# A nanobody against a putative pterin-4-alpha-carbinolamine dehydratase

The target is a putative pterin-4-alpha-carbinolamine dehydratase from Micromonosporaceae: MRALFTSRTKHDYLSDALTLLHGWTRDGEQIRRTLVMDDTQHAALTERVKVVADALRLRPDISRRDTETRIRVGHGDGEPLTEGEVLLAARIEDAYRAVTAD

The starting binder is a nanobody of 123 residues: QLQLVESGGGLVQAGGSLRLSCTASGFSLYMGWFRQGPGKEREFVASIRQLGGSTYYADSVKGRFTISRDNAKNTLYLQMNSLKSEDTAVYYCAAGDKPVTSDELEREDFDYWGKGTRVTVSS

Co-folded model of the target and the binder:
């Protein structure tokens, strides 16, 4: 933030996010997560994430390669990570726990 | 569904100190403490933003209470010093996850609540 009264800079949120969200790593201005899961779990995760992402008006990048589900959150255009994007990543972790609890 | 469990309440003499803890089952954008005295409405005590760490306090507790968070343990604390009889209340941990631009958080901004921990300050 450029205003004099806020401590919410892109750097603060990224550092905080990486401290709070185990398993997520930095990729420029984005954060990424790689999860090992089968096709059924991937489909279930993707559906749960879509609901949360739509509510936050966000579009995470979710892809599948072999047994890996790869997720990226954040802007691809150099914009700083937002509170909403950090929340989305946290809810993706919640969804992961729910899908793998069996 | 975020779960919040408070601990650390008890009986303490006026002028004494007590530290409350709240363990959260997951991430939230902000957390806070509220309290409810006998026959009174639940009132705001203190809040902290998860990102950036900004804190806010009710006037009645400024200088006496300190809110803090241990991110590694996902635990919120309230250090209460110079306790007064009017601090007697059930203290509730609260959390919310709606993006909010205001520096001051209100009861309506918190969607998740613990069951509370009782603090009694004797004269």
């Amino acid at each position: 933030m450029r205003a004099l009264f806020t401590s919410r800079t892109k750097h603060d949120y990224l550092s905080d996010a990486l401290t709070l969200l185990h398993g997520w790593t930095r990729d420029g201005e984005q954060i990424r997560r790689t999860l090992v899961m089968d096709d059924t779990q991937h489909a279930a995760l993707t559906e749960r994430v879509k609901v949360v992402a739509d509510a936050l008006r966000l579009r995470p990048d979710i892809s599948r390669r072999d047994t890996e589900t790869r997720i990226r959150v954040g802007h691809g255009d150099g914009e700083p990570l937002t509170e909403g994007e950090v929340l989305l990543a946290a809810r993706i972790e919640d969804a992961y726990r729910a899908v793998t609890a069996d | 569904q975020l779960q919040l469990v408070e601990s650390g309440g008890g009986l303490v003499q006026a002028g004494g100190s007590l530290r409350l803890s709240c363990t959260a089952s997951g991430f939230s954008l902000y957390m806070g403490w509220f309290r409810q005295g006998p026959g009174k409405e639940r009132e705001f005590v203190a809040s902290i933003r998860q990102l950036g760490g900004s804190t806010y306090y009710a006037d009645s507790v400024k200088g006496r209470f300190t809110i803090s968070r241990d991110n590694a343990k996902n635990t919120l604390y309230l250090q209460m010093n110079s306790l007064k009889s009017e601090d007697t209340a059930v203290y509730y941990c609260a959390a919310g996850d709606k993006p909010v631009t205001s520096d001051e958080l209100e009861r309506e901004d918190f969607d998740y609540w613990g069951k509370g921990t009782r603090v009694t300050v004797s004269s």

Numbering runs sequentially along each chain, not by an antibody scheme. Target residues are always marked as such, and all others belong to the binder. The structures and binding outcomes are predictions, with no experimental measurement behind them.

The site is largely helical, with a nonpolar patch at target Leu20, Val86, Leu87 and Ala90 and charged residues nearby. In the starting complex, the binder's Phe27, Leu29, Gln50, Leu51 and Asn71 rest on this patch. Arg49 forms a salt bridge with target Glu83, Asp97 forms another with target Arg91, and the backbone of Gly52 hydrogen-bonds to target Asp16. Each step mutates the running best, initially the starting binder, and is compared with it.

1. Glutamine 50 goes to leucine, valine 100 to isoleucine and threonine 101 to aspartate. Gln50 lies against target Leu20, Val100 grazes target Glu83, and Thr101 has no lasting contact. The set is predicted to be affinity-enhancing and becomes the running best. Asp101 now rests against target Arg8, while Leu50 and Ile100 make only light contacts. An acid beside arginine is a plausible gain, but the three contributions cannot be separated.

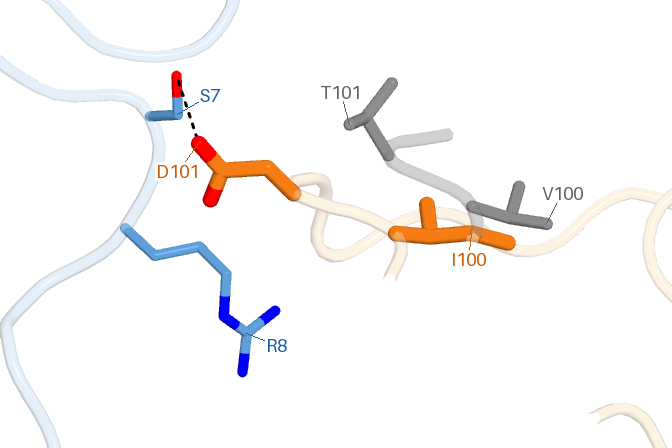
Threonine 101 to aspartate and valine 100 to isoleucine near target Ser7 and Arg8, with old side chains gray, new ones orange and target residues blue. Only one of the repeated predictions is pictured each time, with dashes for its possible hydrogen bonds; the text follows the consensus of the predictions, so the two can differ.

2. Isoleucine 100, which brushes target Arg8 and Glu83, goes to arginine. In short, the prediction is for no real change in binding, and the running best stands. The binder shifts, and Arg100 only skims target Glu83. Opposite charges meet without forming a salt bridge, perhaps because the position is too peripheral to hold them together.

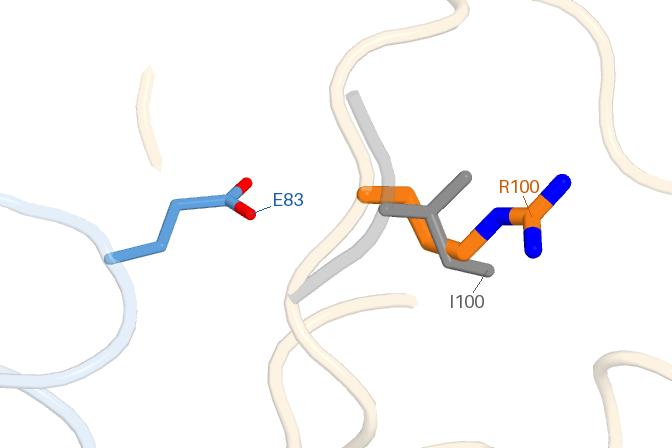
Isoleucine 100 to arginine, with target Glu83.

3. Phenylalanine 27 goes to glutamine, leucine 51 to isoleucine and glutamate 106 to leucine. Phe27 covers target Leu20, Val86, Leu87 and Ala90; Leu51 sits against target Tyr13, Asp16, Glu83 and Val86; Glu106 just reaches target Arg2. This variant is computed to bind more weakly than the running best and is set aside. In a shifted pose, Gln27 keeps only target Ala90 from the patch, and Gly52 loses its hydrogen bond. Ile51 keeps the same neighbors, and Leu106 settles against target Arg2. Lost nonpolar burial may outweigh the new hydrogen bonds, which join the Gln27 backbone to target Arg91 and Asp94, and Asn74 to target Asp94.

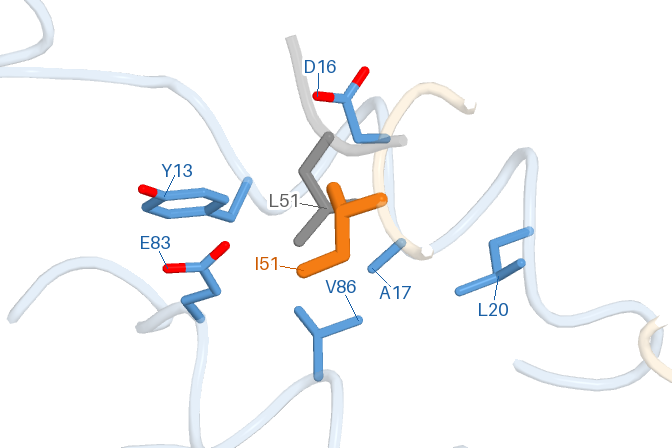
Leucine 51 to isoleucine among target Tyr13, Asp16, Glu83 and Val86.

4. Leucine 51 goes to phenylalanine, proline 99 to arginine and aspartate 101 to asparagine. Leu51 lies between target Tyr13 and Val86, Pro99 lightly touches target Glu83 and Gly84, and Asp101 meets target Arg8. In the model, the variant underperforms the running best by a wide margin and is dropped. No reliable bound arrangement emerges, so there are no new contacts to read. Crowding by the larger side chains and loss of the negative charge are both possible causes.

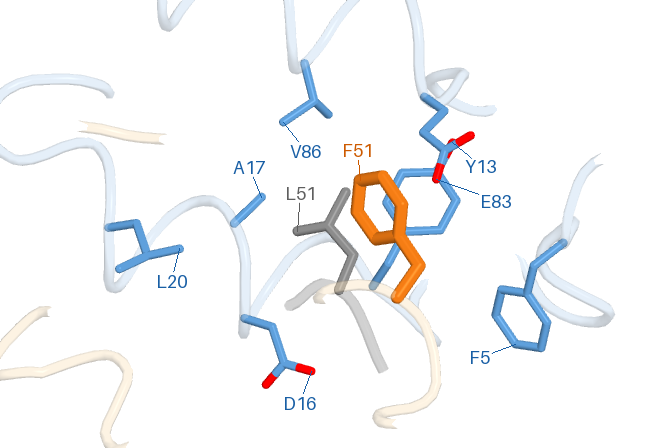
Leucine 51 to phenylalanine, with target Phe5, Tyr13, Asp16, Glu83 and Val86.

5. Proline 99, at the edge of target Glu83 and Gly84, goes to valine. In a word, predicted binding is better, and Val99 joins the running best. It keeps both light contacts and adds one with target Leu87. The branched side chain may extend the nonpolar cover, or removing the proline ring may let the loop settle more comfortably.

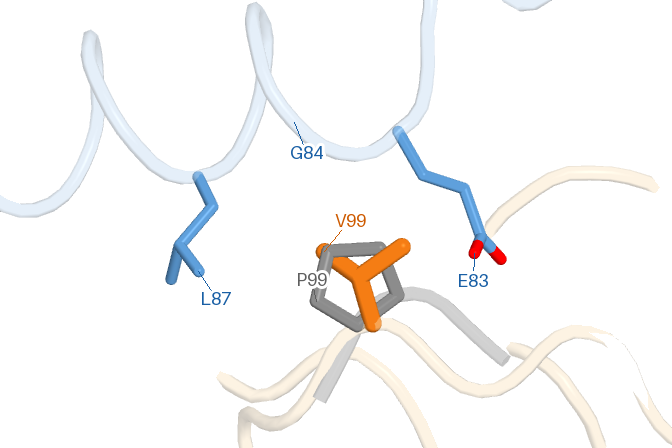
Proline 99 to valine beside target Glu83, Gly84 and Leu87.

6. Arginine 107, which has no persistent contact with the target, goes to glutamate. With this mutation in place, the binder is expected to bind about as well as before, and the running best is unchanged. Glu107 finds no partner either, which probably explains why a full charge reversal matters so little.

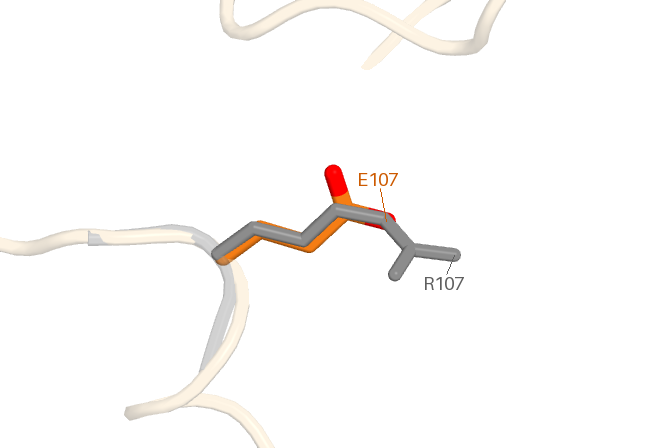
Arginine 107 to glutamate, with the old binder laid onto the new pose and no target residue close enough to draw.

7. Phenylalanine 27 goes to tyrosine, leucine 50 to phenylalanine and aspartate 97 to glutamine. Phe27 occupies the nonpolar patch, Leu50 leans on target Leu20, and Asp97 pairs with target Arg91. The combination is predicted to be strongly affinity-reducing and is not kept. The binder cannot be placed with confidence. A hydroxyl in nonpolar surroundings, extra bulk at position 50 and removal of a salt-bridging charge could each contribute.

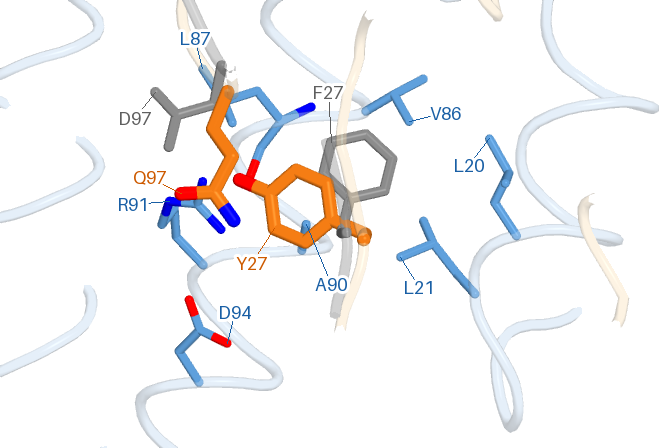
Phenylalanine 27 to tyrosine and aspartate 97 to glutamine, laid onto the earlier pose, with target Leu20, Val86, Leu87, Ala90 and Arg91.

8. Leucine 29, which rests on target Leu87, goes to valine. The short version is that much worse binding is predicted, so Leu29 stays. Val29 still meets target Leu87, but the pose changes. One reading is that the shorter, beta-branched side chain maintains this contact at the expense of the fit elsewhere.

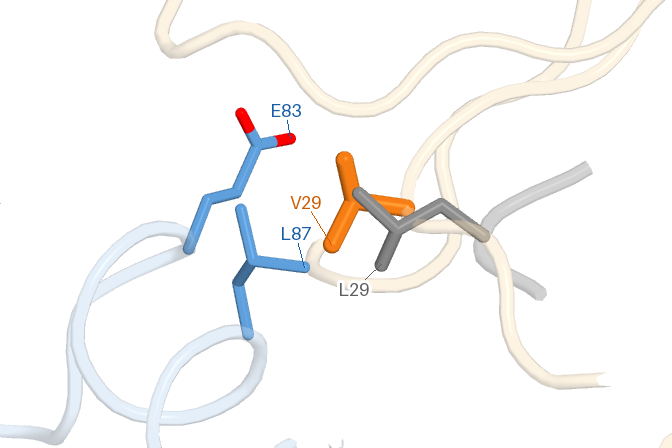
Leucine 29 to valine, with target Glu83 and Leu87.

9. Leucine 29 goes to lysine, arginine 49 to histidine and aspartate 103 to tyrosine. Leu29 contacts target Leu87, Arg49 bridges to target Glu83, and Asp103 has no regular partner. This binder is computed to bind far more weakly than the running best and is discarded. It yields no dependable complex. Lysine would bring charge to a nonpolar contact, and the shorter, mostly neutral histidine would replace arginine poorly, although neither effect is isolated here.

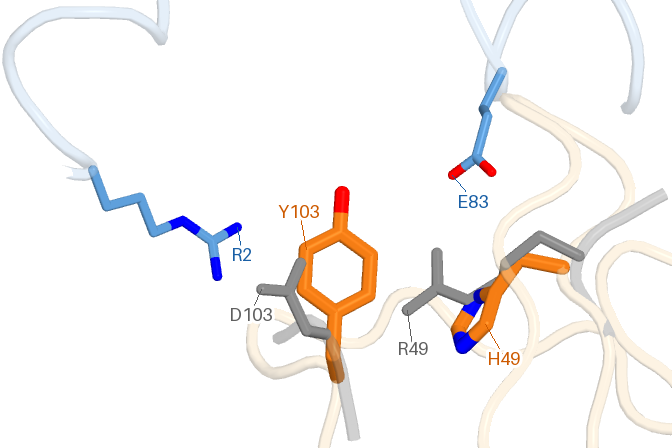
Aspartate 103 to tyrosine and arginine 49 to histidine, laid onto the earlier pose, with target Arg2 and Glu83.

10. Arginine 49 goes to glutamate and aspartate 97 to asparagine. The original residues form salt bridges with target Glu83 and Arg91, respectively. As modelled, the variant underperforms the running best, which is retained. Glu49 faces a like charge in target Glu83, and Asn97 lies on target Leu87 without the former ion pair. Poorer charge complementarity is the likely cost.

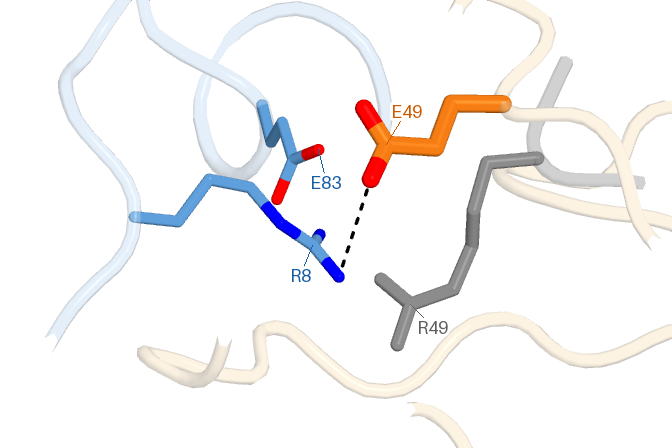
Arginine 49 to glutamate near target Arg8 and Glu83.

11. Arginine 107 goes to glutamate, together with aspartate 111 to valine. Neither original residue steadily touches the target. The predicted effect, in a word, is neutral, and the pair is not carried forward. Both replacements also stay clear of the interface, where they presumably have little to gain or lose.

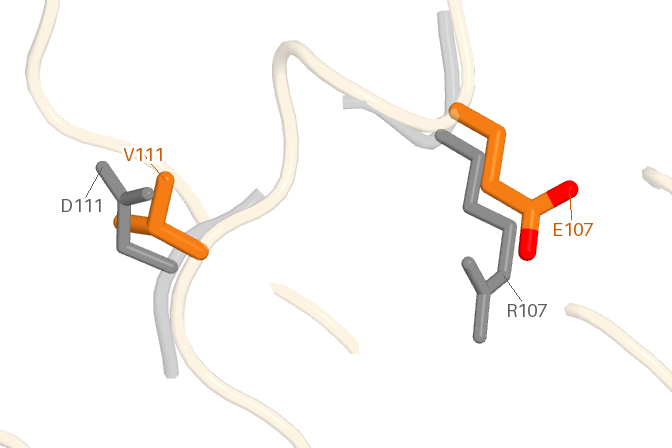
Arginine 107 to glutamate and aspartate 111 to valine, with no target residue close enough to draw.

12. Phenylalanine 27, whose ring spans target Leu20, Val86, Leu87 and Ala90, goes to aspartate. With Asp27 in place, the binder is expected to bind far less well, and Phe27 is kept. No convincing pose is found. This single mutation points to position 27 as an anchor: a small carboxylate probably cannot cover the patch, and it is costly to strip of water.

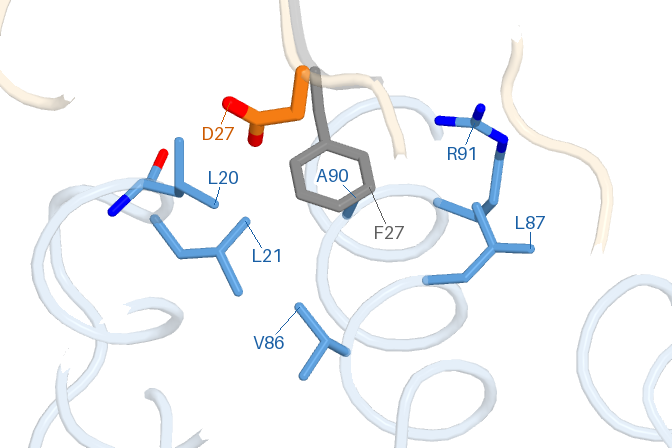
Phenylalanine 27 to aspartate, laid onto the earlier pose, with target Leu20, Leu21, Val86, Leu87 and Ala90.

13. Phenylalanine 27 and leucine 51 both go to methionine, and glycine 52 goes to histidine. Phe27 covers the patch, Leu51 contacts target Tyr13, Asp16, Glu83 and Val86, and the Gly52 backbone bonds to target Asp16. The prediction classes the set as strongly affinity-reducing, and the running best stands. Met27 loses target Leu87, Met51 trades target Glu83 for target Leu20, and His52 meets target His11 and Tyr13 without the backbone bond. Flexible methionines may fit less snugly, and histidine may disturb a turn that suits glycine.

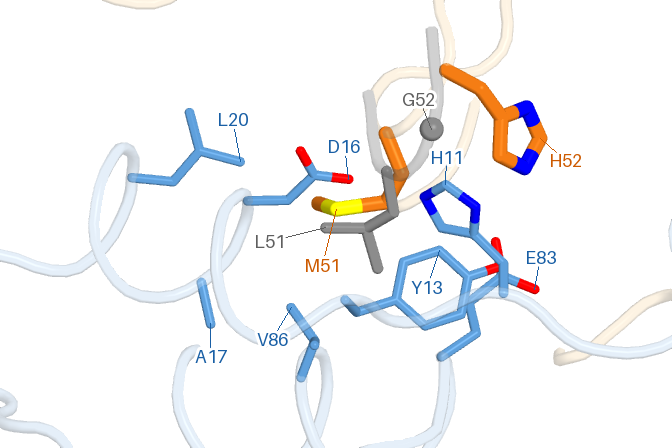
Leucine 51 to methionine and glycine 52 to histidine, with target His11, Tyr13, Asp16, Leu20 and Val86.

14. Leucine 50 goes to threonine and isoleucine 100 to glycine. Leu50 lies on target Leu20, while Ile100 grazes target Glu83. In brief, predicted binding is about the same, and neither mutation is adopted. Thr50 and Gly100 touch those same partners lightly. As the pose shifts, Leu51 loses target Asp16, but the Phe27 backbone bonds to target Arg91 and Val99 closes on target Gly84. These small gains and losses may cancel.

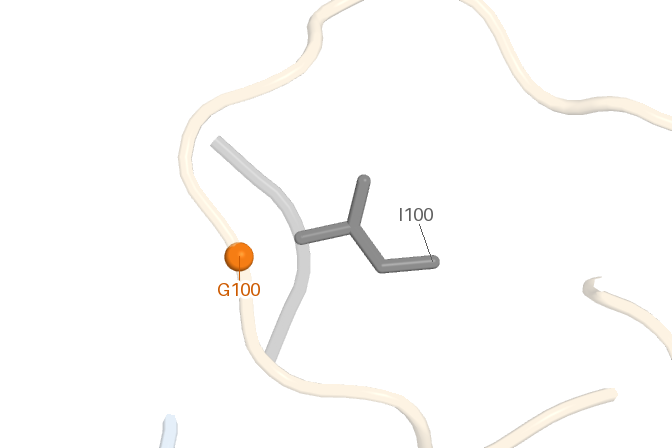
Isoleucine 100 to glycine, with the old binder laid onto the new pose and no target residue close enough to draw.

15. Arginine 49, the salt-bridge partner of target Glu83, goes to serine. The variant is computed to bind far more weakly than the running best, so Arg49 remains. The model gives no trustworthy placement. Serine has neither the reach nor the charge of arginine, which suggests that the ion pair is important. The contacts do not explain why the charge reversal in step 10, with its accompanying mutation, costs less.

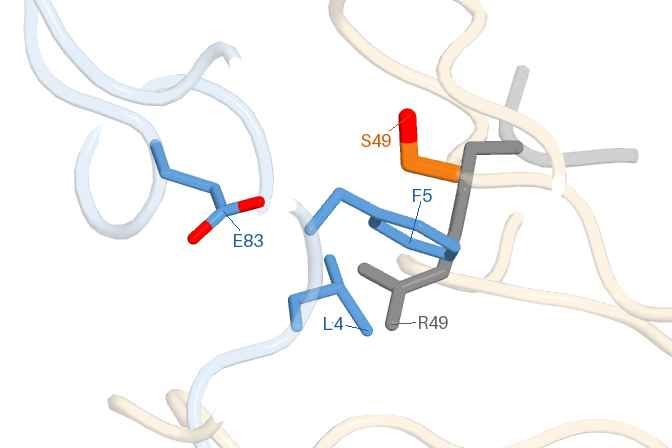
Arginine 49 to serine, with target Leu4, Phe5 and Glu83.

16. Leucine 29, in contact with target Leu87, goes to isoleucine. This binder is predicted to fall far short of the running best and is set aside. Ile29 touches target Glu83 and Leu87, but Phe27 loses target Val86. Since isoleucine matches leucine in size, shape is the likelier problem. Like valine, it branches next to the backbone and may distort the loop carrying Phe27.

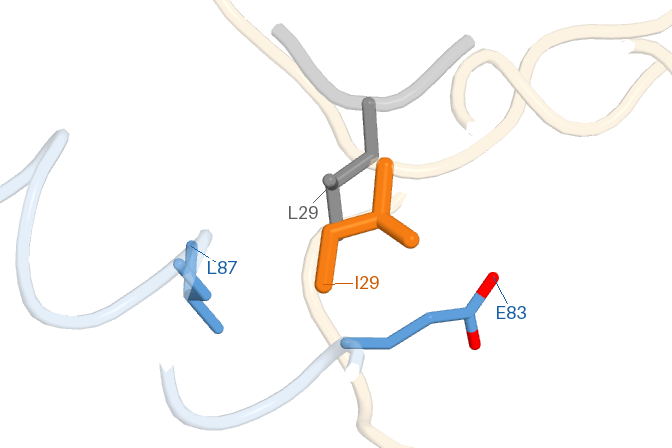
Leucine 29 to isoleucine, with target Glu83 and Leu87.

17. Aspartate 111, which makes no sustained target contact, goes to valine on its own. Neutral sums up the prediction, and the running best stays as it is. Val111 also makes no steady contact, consistent with step 11 and with a position outside the binding surface.

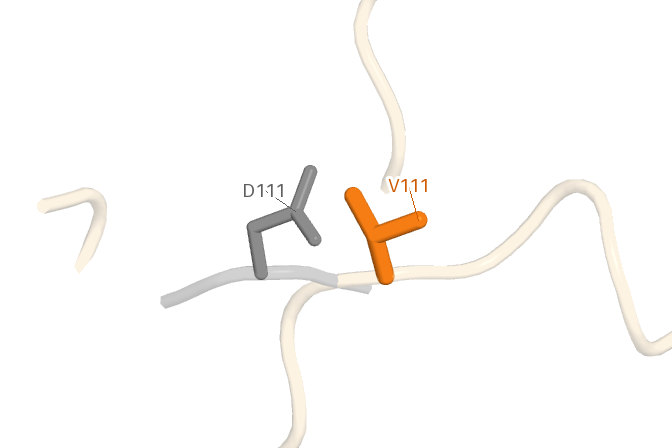
Aspartate 111 to valine, with no target residue close enough to draw.

18. Serine 28 goes to alanine and arginine 107 to glutamate. Neither starts with a stable target contact. With both in place, the binder is expected to bind better, and it becomes the running best. Ala28 brushes target Leu20, while Glu107 remains without a partner. Elsewhere, Phe27 gains target Leu21 and Arg69 forms a salt bridge with target Asp16. Because Glu107 alone is neutral in step 6, Ala28 is the likelier cause, perhaps through a small adjustment of its loop.

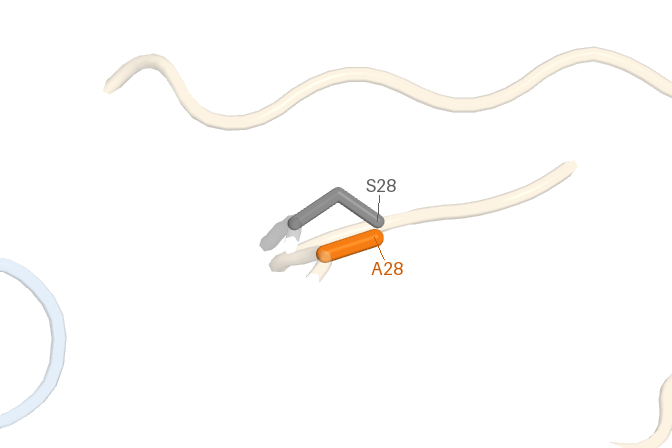
Serine 28 to alanine, with no target residue close enough to draw.

The best design overall comes from step 18 and is predicted to bind far better than the starting nanobody. It carries Leu50, Ile100 and Asp101 from step 1, Val99 from step 5, and Ala28 and Glu107 from step 18.

Its sequence is: QLQLVESGGGLVQAGGSLRLSCTASGFALYMGWFRQGPGKEREFVASIRLLGGSTYYADSVKGRFTISRDNAKNTLYLQMNSLKSEDTAVYYCAAGDKVIDSDELEEEDFDYWGKGTRVTVSS

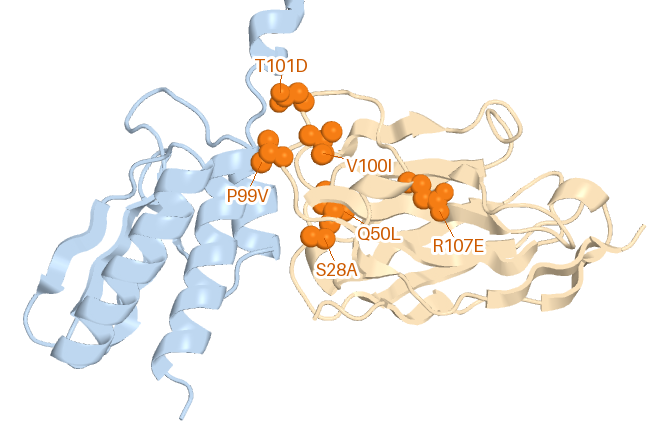
The whole final complex, with the target pale blue, the binder pale orange and side chains that differ from the start as orange spheres.

For this target, the predictions favor a closely fitted nonpolar center supported by complementary charges. Position 27 is best served by phenylalanine, spread across target Leu20, Leu21, Val86, Leu87 and Ala90. Position 29 favors leucine, which meets target Leu87 in earlier complexes and target Glu83 in the final one. Leu51 against target Tyr13 and Val86, and Gly52 bonded to target Asp16, appear worth keeping, although they are only mutated in combinations. Around them, Arg49 pairs with target Glu83, Asp97 with target Arg91, and Arg69 with target Asp16, which also hydrogen-bonds to Asn71. Of these polar contacts, Arg49 has the most direct support.

The predicted gains lie beside these anchors, with valine at 99, probably alanine at 28, and the combined mutations at 50, 100 and 101. Position 100 tolerates very different side chains, and charge changes at 107 or 111 do little alone. The predictions argue against an acid at 27, beta-branching at 29 and loss of the long, positive side chain at 49. Every variant that replaces Phe27, Leu29 or Arg49 is predicted to bind worse, even when the mutation looks conservative.